Designing a minibinder for a DUF4143 domain-containing protein

The target is a DUF4143 domain-containing protein from Chloroflexota.

Target sequence: MNLLETTHLFERLSAYTASHTTRLLKAPKAMWTDPALAIFLSGYYDEATLRASREFGNYFETMIFLHLRVLTSLLTPRARLYFWRTQRGDEVDFVVEHGRRLLAIEVKLTDQPGYCHAEGLRKFLAVQPETVGGLLLHCGAEVRQLDENIIAIPWTLLAG

Starting binder: DELEALESDARKLEFLMMILELAEAGRNPELMRQLYYIIRRQFERFRRRRRRRRRRRDGGDEDEELERRAEEQIAEVRAALERVRRKLGID

This is the structural model for those sequences.
Amino acid sequence: MNLLETTHLFERLSAYTASHTTRLLKAPKAMWTDPALAIFLSGYYDEATLRASREFGNYFETMIFLHLRVLTSLLTPRARLYFWRTQRGDEVDFVVEHGRRLLAIEVKLTDQPGYCHAEGLRKFLAVQPETVGGLLLHCGAEVRQLDENIIAIPWTLLAG
Amino acid sequence: DELEALESDARKLEFLMMILELAEAGRNPELMRQLYYIIRRQFERFRRRRRRRRRRRDGGDEDEELERRAEEQIAEVRAALERVRRKLGID
């Protein structure tokens, strides 16, 4: 990781926990800093092959990470960005911490977001009382409420 | 019952306001526009429900603190809706 970090191909994303000490002990997640370069190095030559690949979801998540990194840096005070994963395998792609507020964000490669896509968000909201809600970022066109404090939003609406 | 519904509305408004902060930071007029109408609808529901409870209010110190917090939230949401309305040219 150190060589790849030095070349700016990857960045660290910290695991969210309530304890700062536990955060320091948990392994960070490596995130590509350039999704076009990641696609090129993986050897994909055309859109159809890329979209069918098992890695396409990772490239999509990387693109969302880059947008969120910019957005969180523009808030006052700056927000912090994490992922969340439990030992049982429950996960949320991103957690935004701004002051005392938490916003959970899940990314799904779908154009028809539904209730079932929000399971990780519901689990996070259940164990983190400071969470104001969850966003499901998707490839479709609609903004809709999936659950009490969970809204599905097209990812393109974050990109400006 | 009705107090729980007010607290639920207040939490929904807090959630939507955080999303609006992200939309404003990203200078995303389309998301801001959509959030404007969603927030305005939830805000009116919150205010209507609050007015009904105030007419039946028993009083007390906890009611005073709840009223103060509600007033602060109302001012915050109203300011944000006005700011977005002006920026986007919404009538």

All structures and effects described here come from a structure prediction model rather than measurement, and real binding may differ.

What does F15Y/I19A/L31I do to the starting binder?

Prediction: Affinity is expected to fall sharply. Binder F15 lies against target L103, V132, G133, G134, N149 and I151, and tyrosine keeps all but L103 and G134. A19 still meets target L135, while I31 adds target P154 to I153 and L157. A hydroxyl in a largely nonpolar patch and less bulk at position 19 are plausible costs, though neither is tested alone. The starting binder remains the current lead.

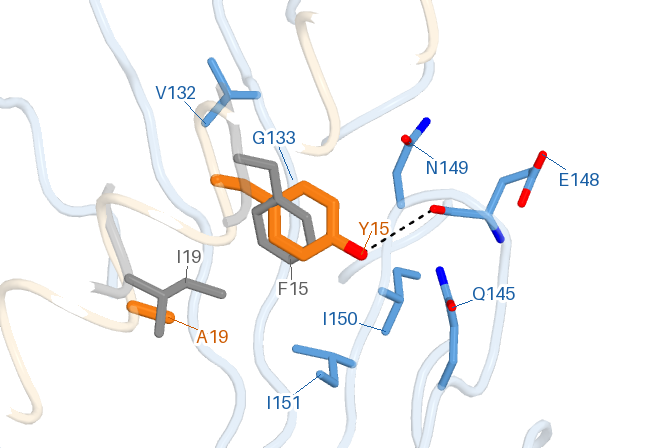
F15Y and I19A near target V132, G133, N149 and I151, with old side chains gray, new ones orange and target residues blue. Throughout, dashed lines are the polar contacts of just the one model drawn; the text follows the consensus of the predictions, so the two can differ.

How does S8N/A25V/I38L compare?

Prediction: This design is expected to enhance affinity. Binder A25 only grazes target L71, L74 and L75, whereas valine settles against these leucines. N8 gives up serine's hydrogen bond to target E148, and position 38 has no lasting target contact either way. Better hydrophobic packing at position 25 may explain the gain, but the substitutions arrive together. All three carry forward into the current lead.

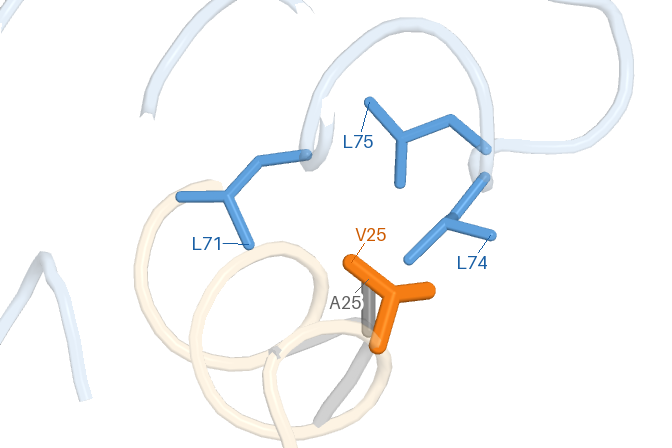
A25V beside target L71, L74 and L75.

What happens with N8Y/L22V/E30I?

Prediction: Modelled affinity is much lower. In the current lead, N8 brushes target E148, L22 rests on target L75, and E30 on target L157. The model cannot place the new design reliably, so its contacts offer no explanation.

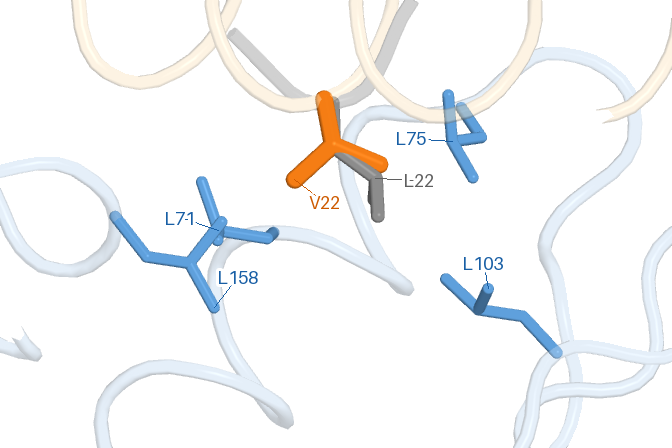
L22V laid onto the earlier design's pose, near target L71, L75, L103 and L158.

And what about R11Q/L22V?

Prediction: The pair is expected to reduce affinity greatly. Binder Q11 preserves arginine's hydrogen bonds to the target backbone at P129 and T131. V22, however, loses target L75 and only skims L71 and L158. The shorter side chain probably leaves this hydrophobic surface poorly covered, and a new salt bridge from binder E14 to target R101 does not appear to compensate.

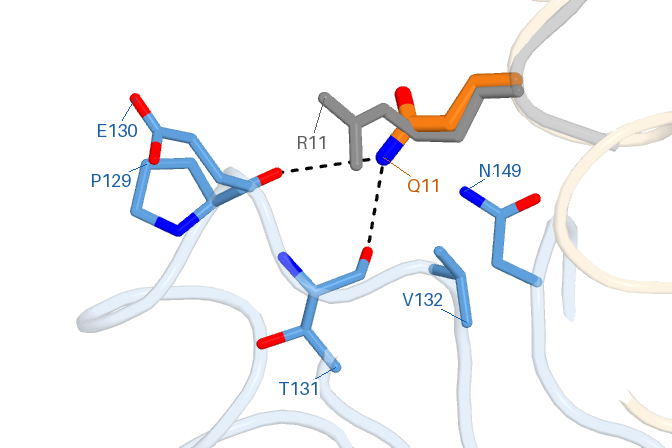
R11Q near target P129, T131 and V132.

What is the effect of E14K/F15K/L22Y?

Prediction: Computed affinity drops steeply, and the binder shifts position. K14 loses glutamate's contacts with target R101 and V132. K15 leaves much of phenylalanine's patch, including target L103, L135 and I151, and hydrogen bonds to the backbone of target P129 and T131. Y22 keeps target L75, adding L103 and a hydrogen bond to H98. Lysine seems a poor match both for the positive R101 and for the nonpolar patch.

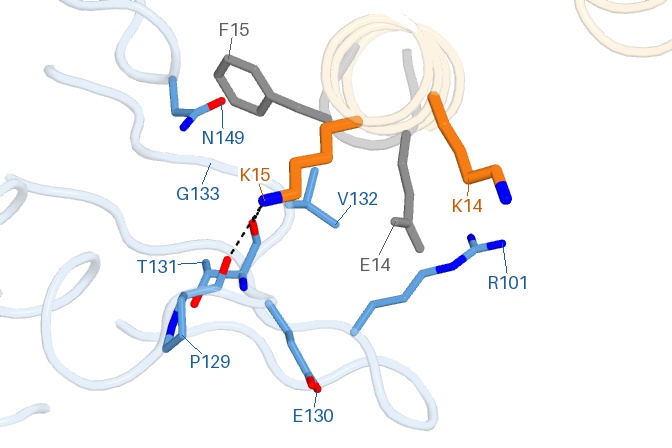
F15K and E14K near target R101, P129, T131 and V132.

How does N8K/R11F/V25K fare?

Prediction: Expected affinity is far lower, and no dependable binding arrangement emerges. Phenylalanine cannot make the side-chain hydrogen bonds available to binder R11 near target P129 and T131. Lysine also brings a charge to where binder V25 meets the target's leucines. Either could contribute.

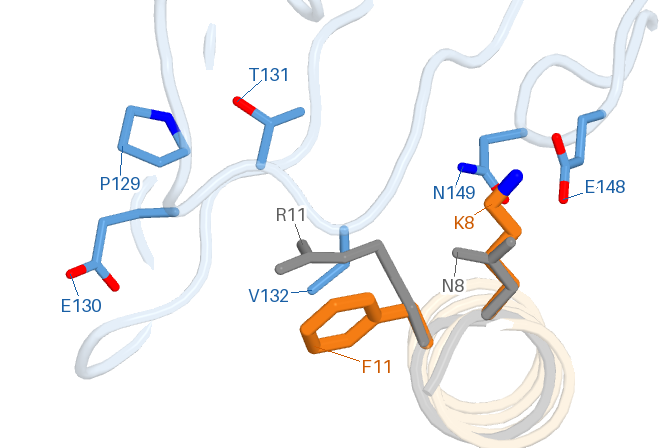
R11F and N8K near target P129, T131 and E148.

What does F15M/M18R change?

Prediction: The predicted affinity is higher. Binder M15, flexible and still nonpolar, keeps target V132, G133, N149 and I151 while releasing L103, G134 and L135. R18 retains target R101 and V132 but not V96 or L103, and it puts like charges close together. Target R101 trades its salt bridge with binder E21 for one with E14, and binder I19 moves from target L135 to L103 and I153. This rearrangement may outweigh the repulsion, although neither substitution can be credited alone. Both join the current lead.

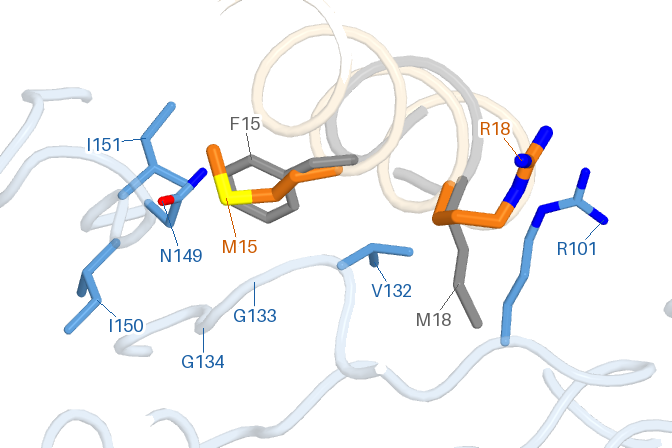
F15M and M18R near target R101, V132, N149 and I151.

What comes of K12R/G26I/Y37R?

Prediction: A large reduction in affinity is expected. In the current lead, K12 hydrogen bonds to target Q145, G26 lightly touches target L71, and Y37 has no stable target partner. The new design's placement is too uncertain to reveal a cause.

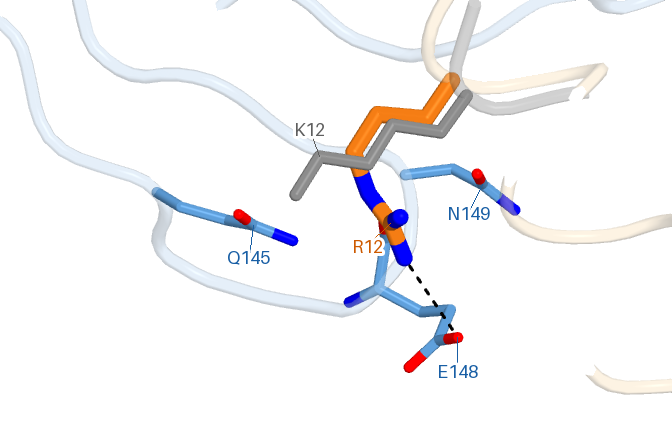
K12R near target Q145, E148 and N149.

How does the binder respond to I19V/Y37R?

Prediction: Its modelled affinity is lower. V19 touches target L135 instead of L103 and I153, while position 37 still makes no steady contact. Hydrogen bonds from binder K12 to target Q145 and from binder N28 to the target L158 backbone disappear. Valine may be too short to seat the helix as isoleucine does.

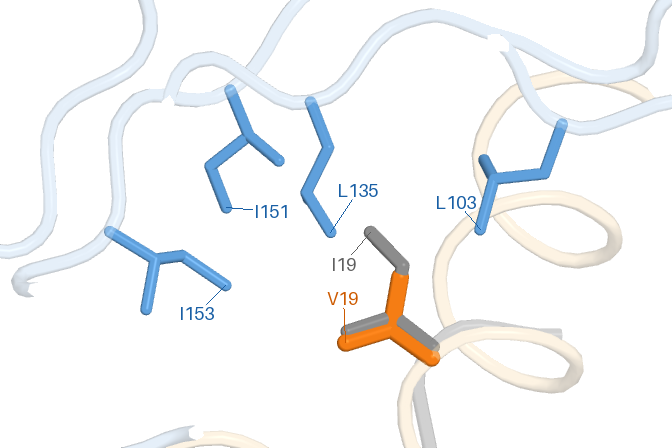
I19V among target L103, L135, I151 and I153.

What about Q34D/Y37R?

Prediction: These substitutions are expected to reduce affinity markedly. Binder position 34 only grazes target V143 and L157 before and after, and position 37 remains without a partner. Binder I19 loses target I153, and binder E21 loses target L75. The contacts hardly explain so large a drop, though aspartate's low helix propensity might play a part.

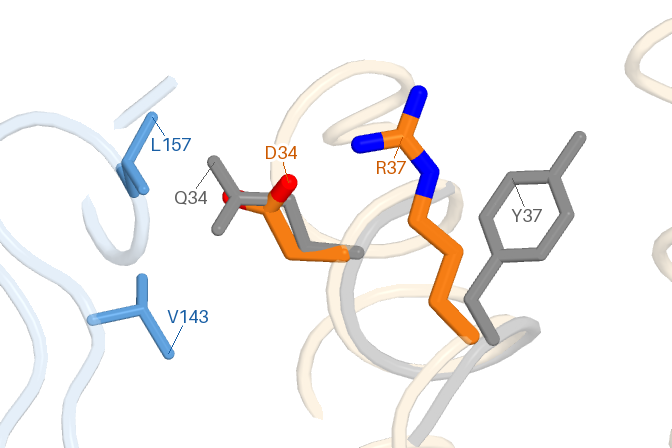
Q34D and Y37R with target V143 and L157.

What does I19F/L22W do?

Prediction: Computed affinity is far below the current lead's. Binder I19 normally fits against target L103 and I153, and L22 against target L71. With both replaced, the model finds no convincing placement, perhaps because the aromatic rings are too bulky.

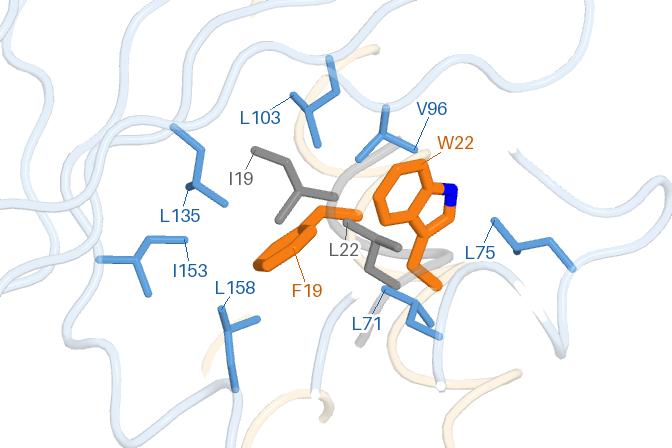
L22W and I19F near target L71, L75, L103 and I153.

How does K12R/I19V/P29E compare?

Prediction: Lower affinity is expected. Binder R12 exchanges lysine's hydrogen bond to target Q145 for a salt bridge and backbone hydrogen bond with target E148. V19 keeps target L103 but loses I153, and position 29 has no steady contact in either form. Binder N28 also loses its hydrogen bond to the target L157 backbone. Thinner packing at position 19 is again a possible cause.

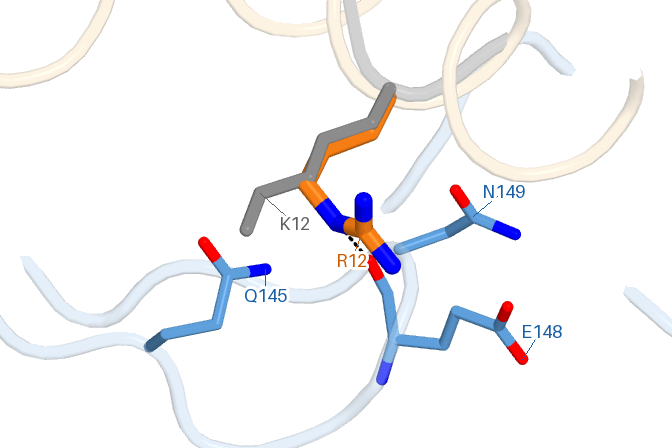
K12R beside target Q145, E148 and N149.

What happens with K12R/L22M/G26I?

Prediction: The design is expected to reduce affinity. R12 again switches from target Q145 to E148. M22 adds target L103 to L71, and I26 presses against target L71 and L158 where glycine made little contact. Meanwhile binder I19 loses target L103 and I153, suggesting that the added bulk displaces existing packing.

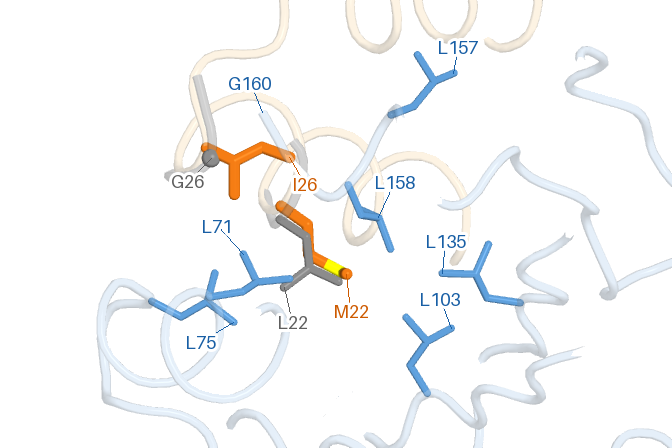
L22M and G26I near target L71, L103 and L158.

What is the effect of R11M/K12R?

Prediction: Expected affinity is essentially unchanged. M11 keeps arginine's contact with target V132 and adds N149, while R12 leaves target Q145 for a salt bridge with E148. This hints that K12R is tolerated and that its companions caused the earlier losses. The current lead stays.

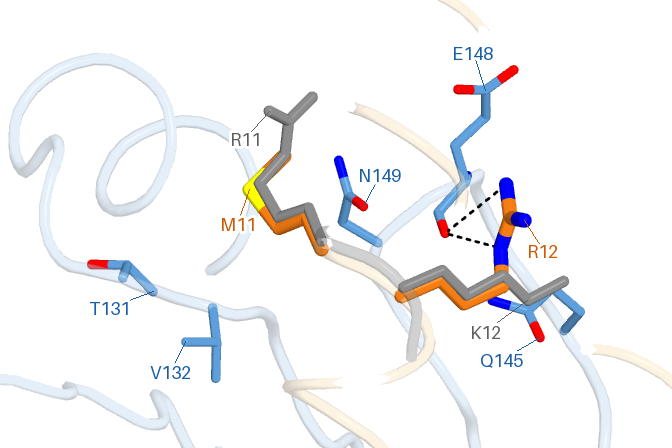
K12R and R11M near target V132, Q145, E148 and N149.

How does V25I/L31N fare?

Prediction: The predicted affinity is much lower, and the binder's position becomes uncertain. In the current lead, V25 meets target L71, L74 and L75, while L31 meets target I153, L157 and L158. Polar asparagine probably suits the latter patch poorly, though crowding by I25 cannot be excluded.

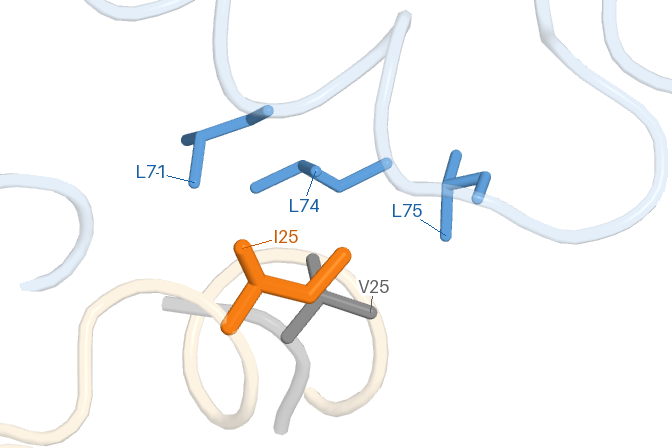
V25I beside target L71, L74 and L75.

The best design overall carries S8N/F15M/M18R/A25V/I38L, and its predicted affinity is far higher than the starting binder's.

Final sequence: DELEALENDARKLEMLMRILELAEVGRNPELMRQLYYLIRRQFERFRRRRRRRRRRRDGGDEDEELERRAEEQIAEVRAALERVRRKLGID

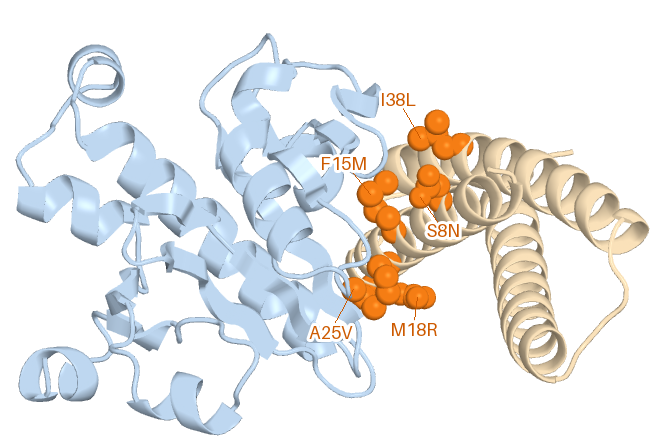
The final complex, with the target pale blue, the binder pale orange and side chains that differ from the start as orange spheres.

For this target, the predictions favor a binder face of moderately sized hydrophobic side chains. That means methionine at 15 against target V132 and I151, isoleucine at 19 against L103 and I153, leucine at 22 against L71, valine at 25 against L71, L74 and L75, and leucine at 31 against I153, L157 and L158. Polar residues surround this face: binder E14 pairs with target R101, E21 with target H98, K12 with target Q145, and N28 with the target backbone at L157 and L158. Binder R18 is accommodated alongside M15, and positions 11 and 12 allow some variation.

Judging from substitutions made in combination, the predictions disfavor lysine at 14, polar or charged groups at 15, 25 and 31, smaller or aromatic side chains at 19 and 22, and added bulk at 26. Every design with Y37R also has lower predicted affinity, for reasons the interface does not make clear.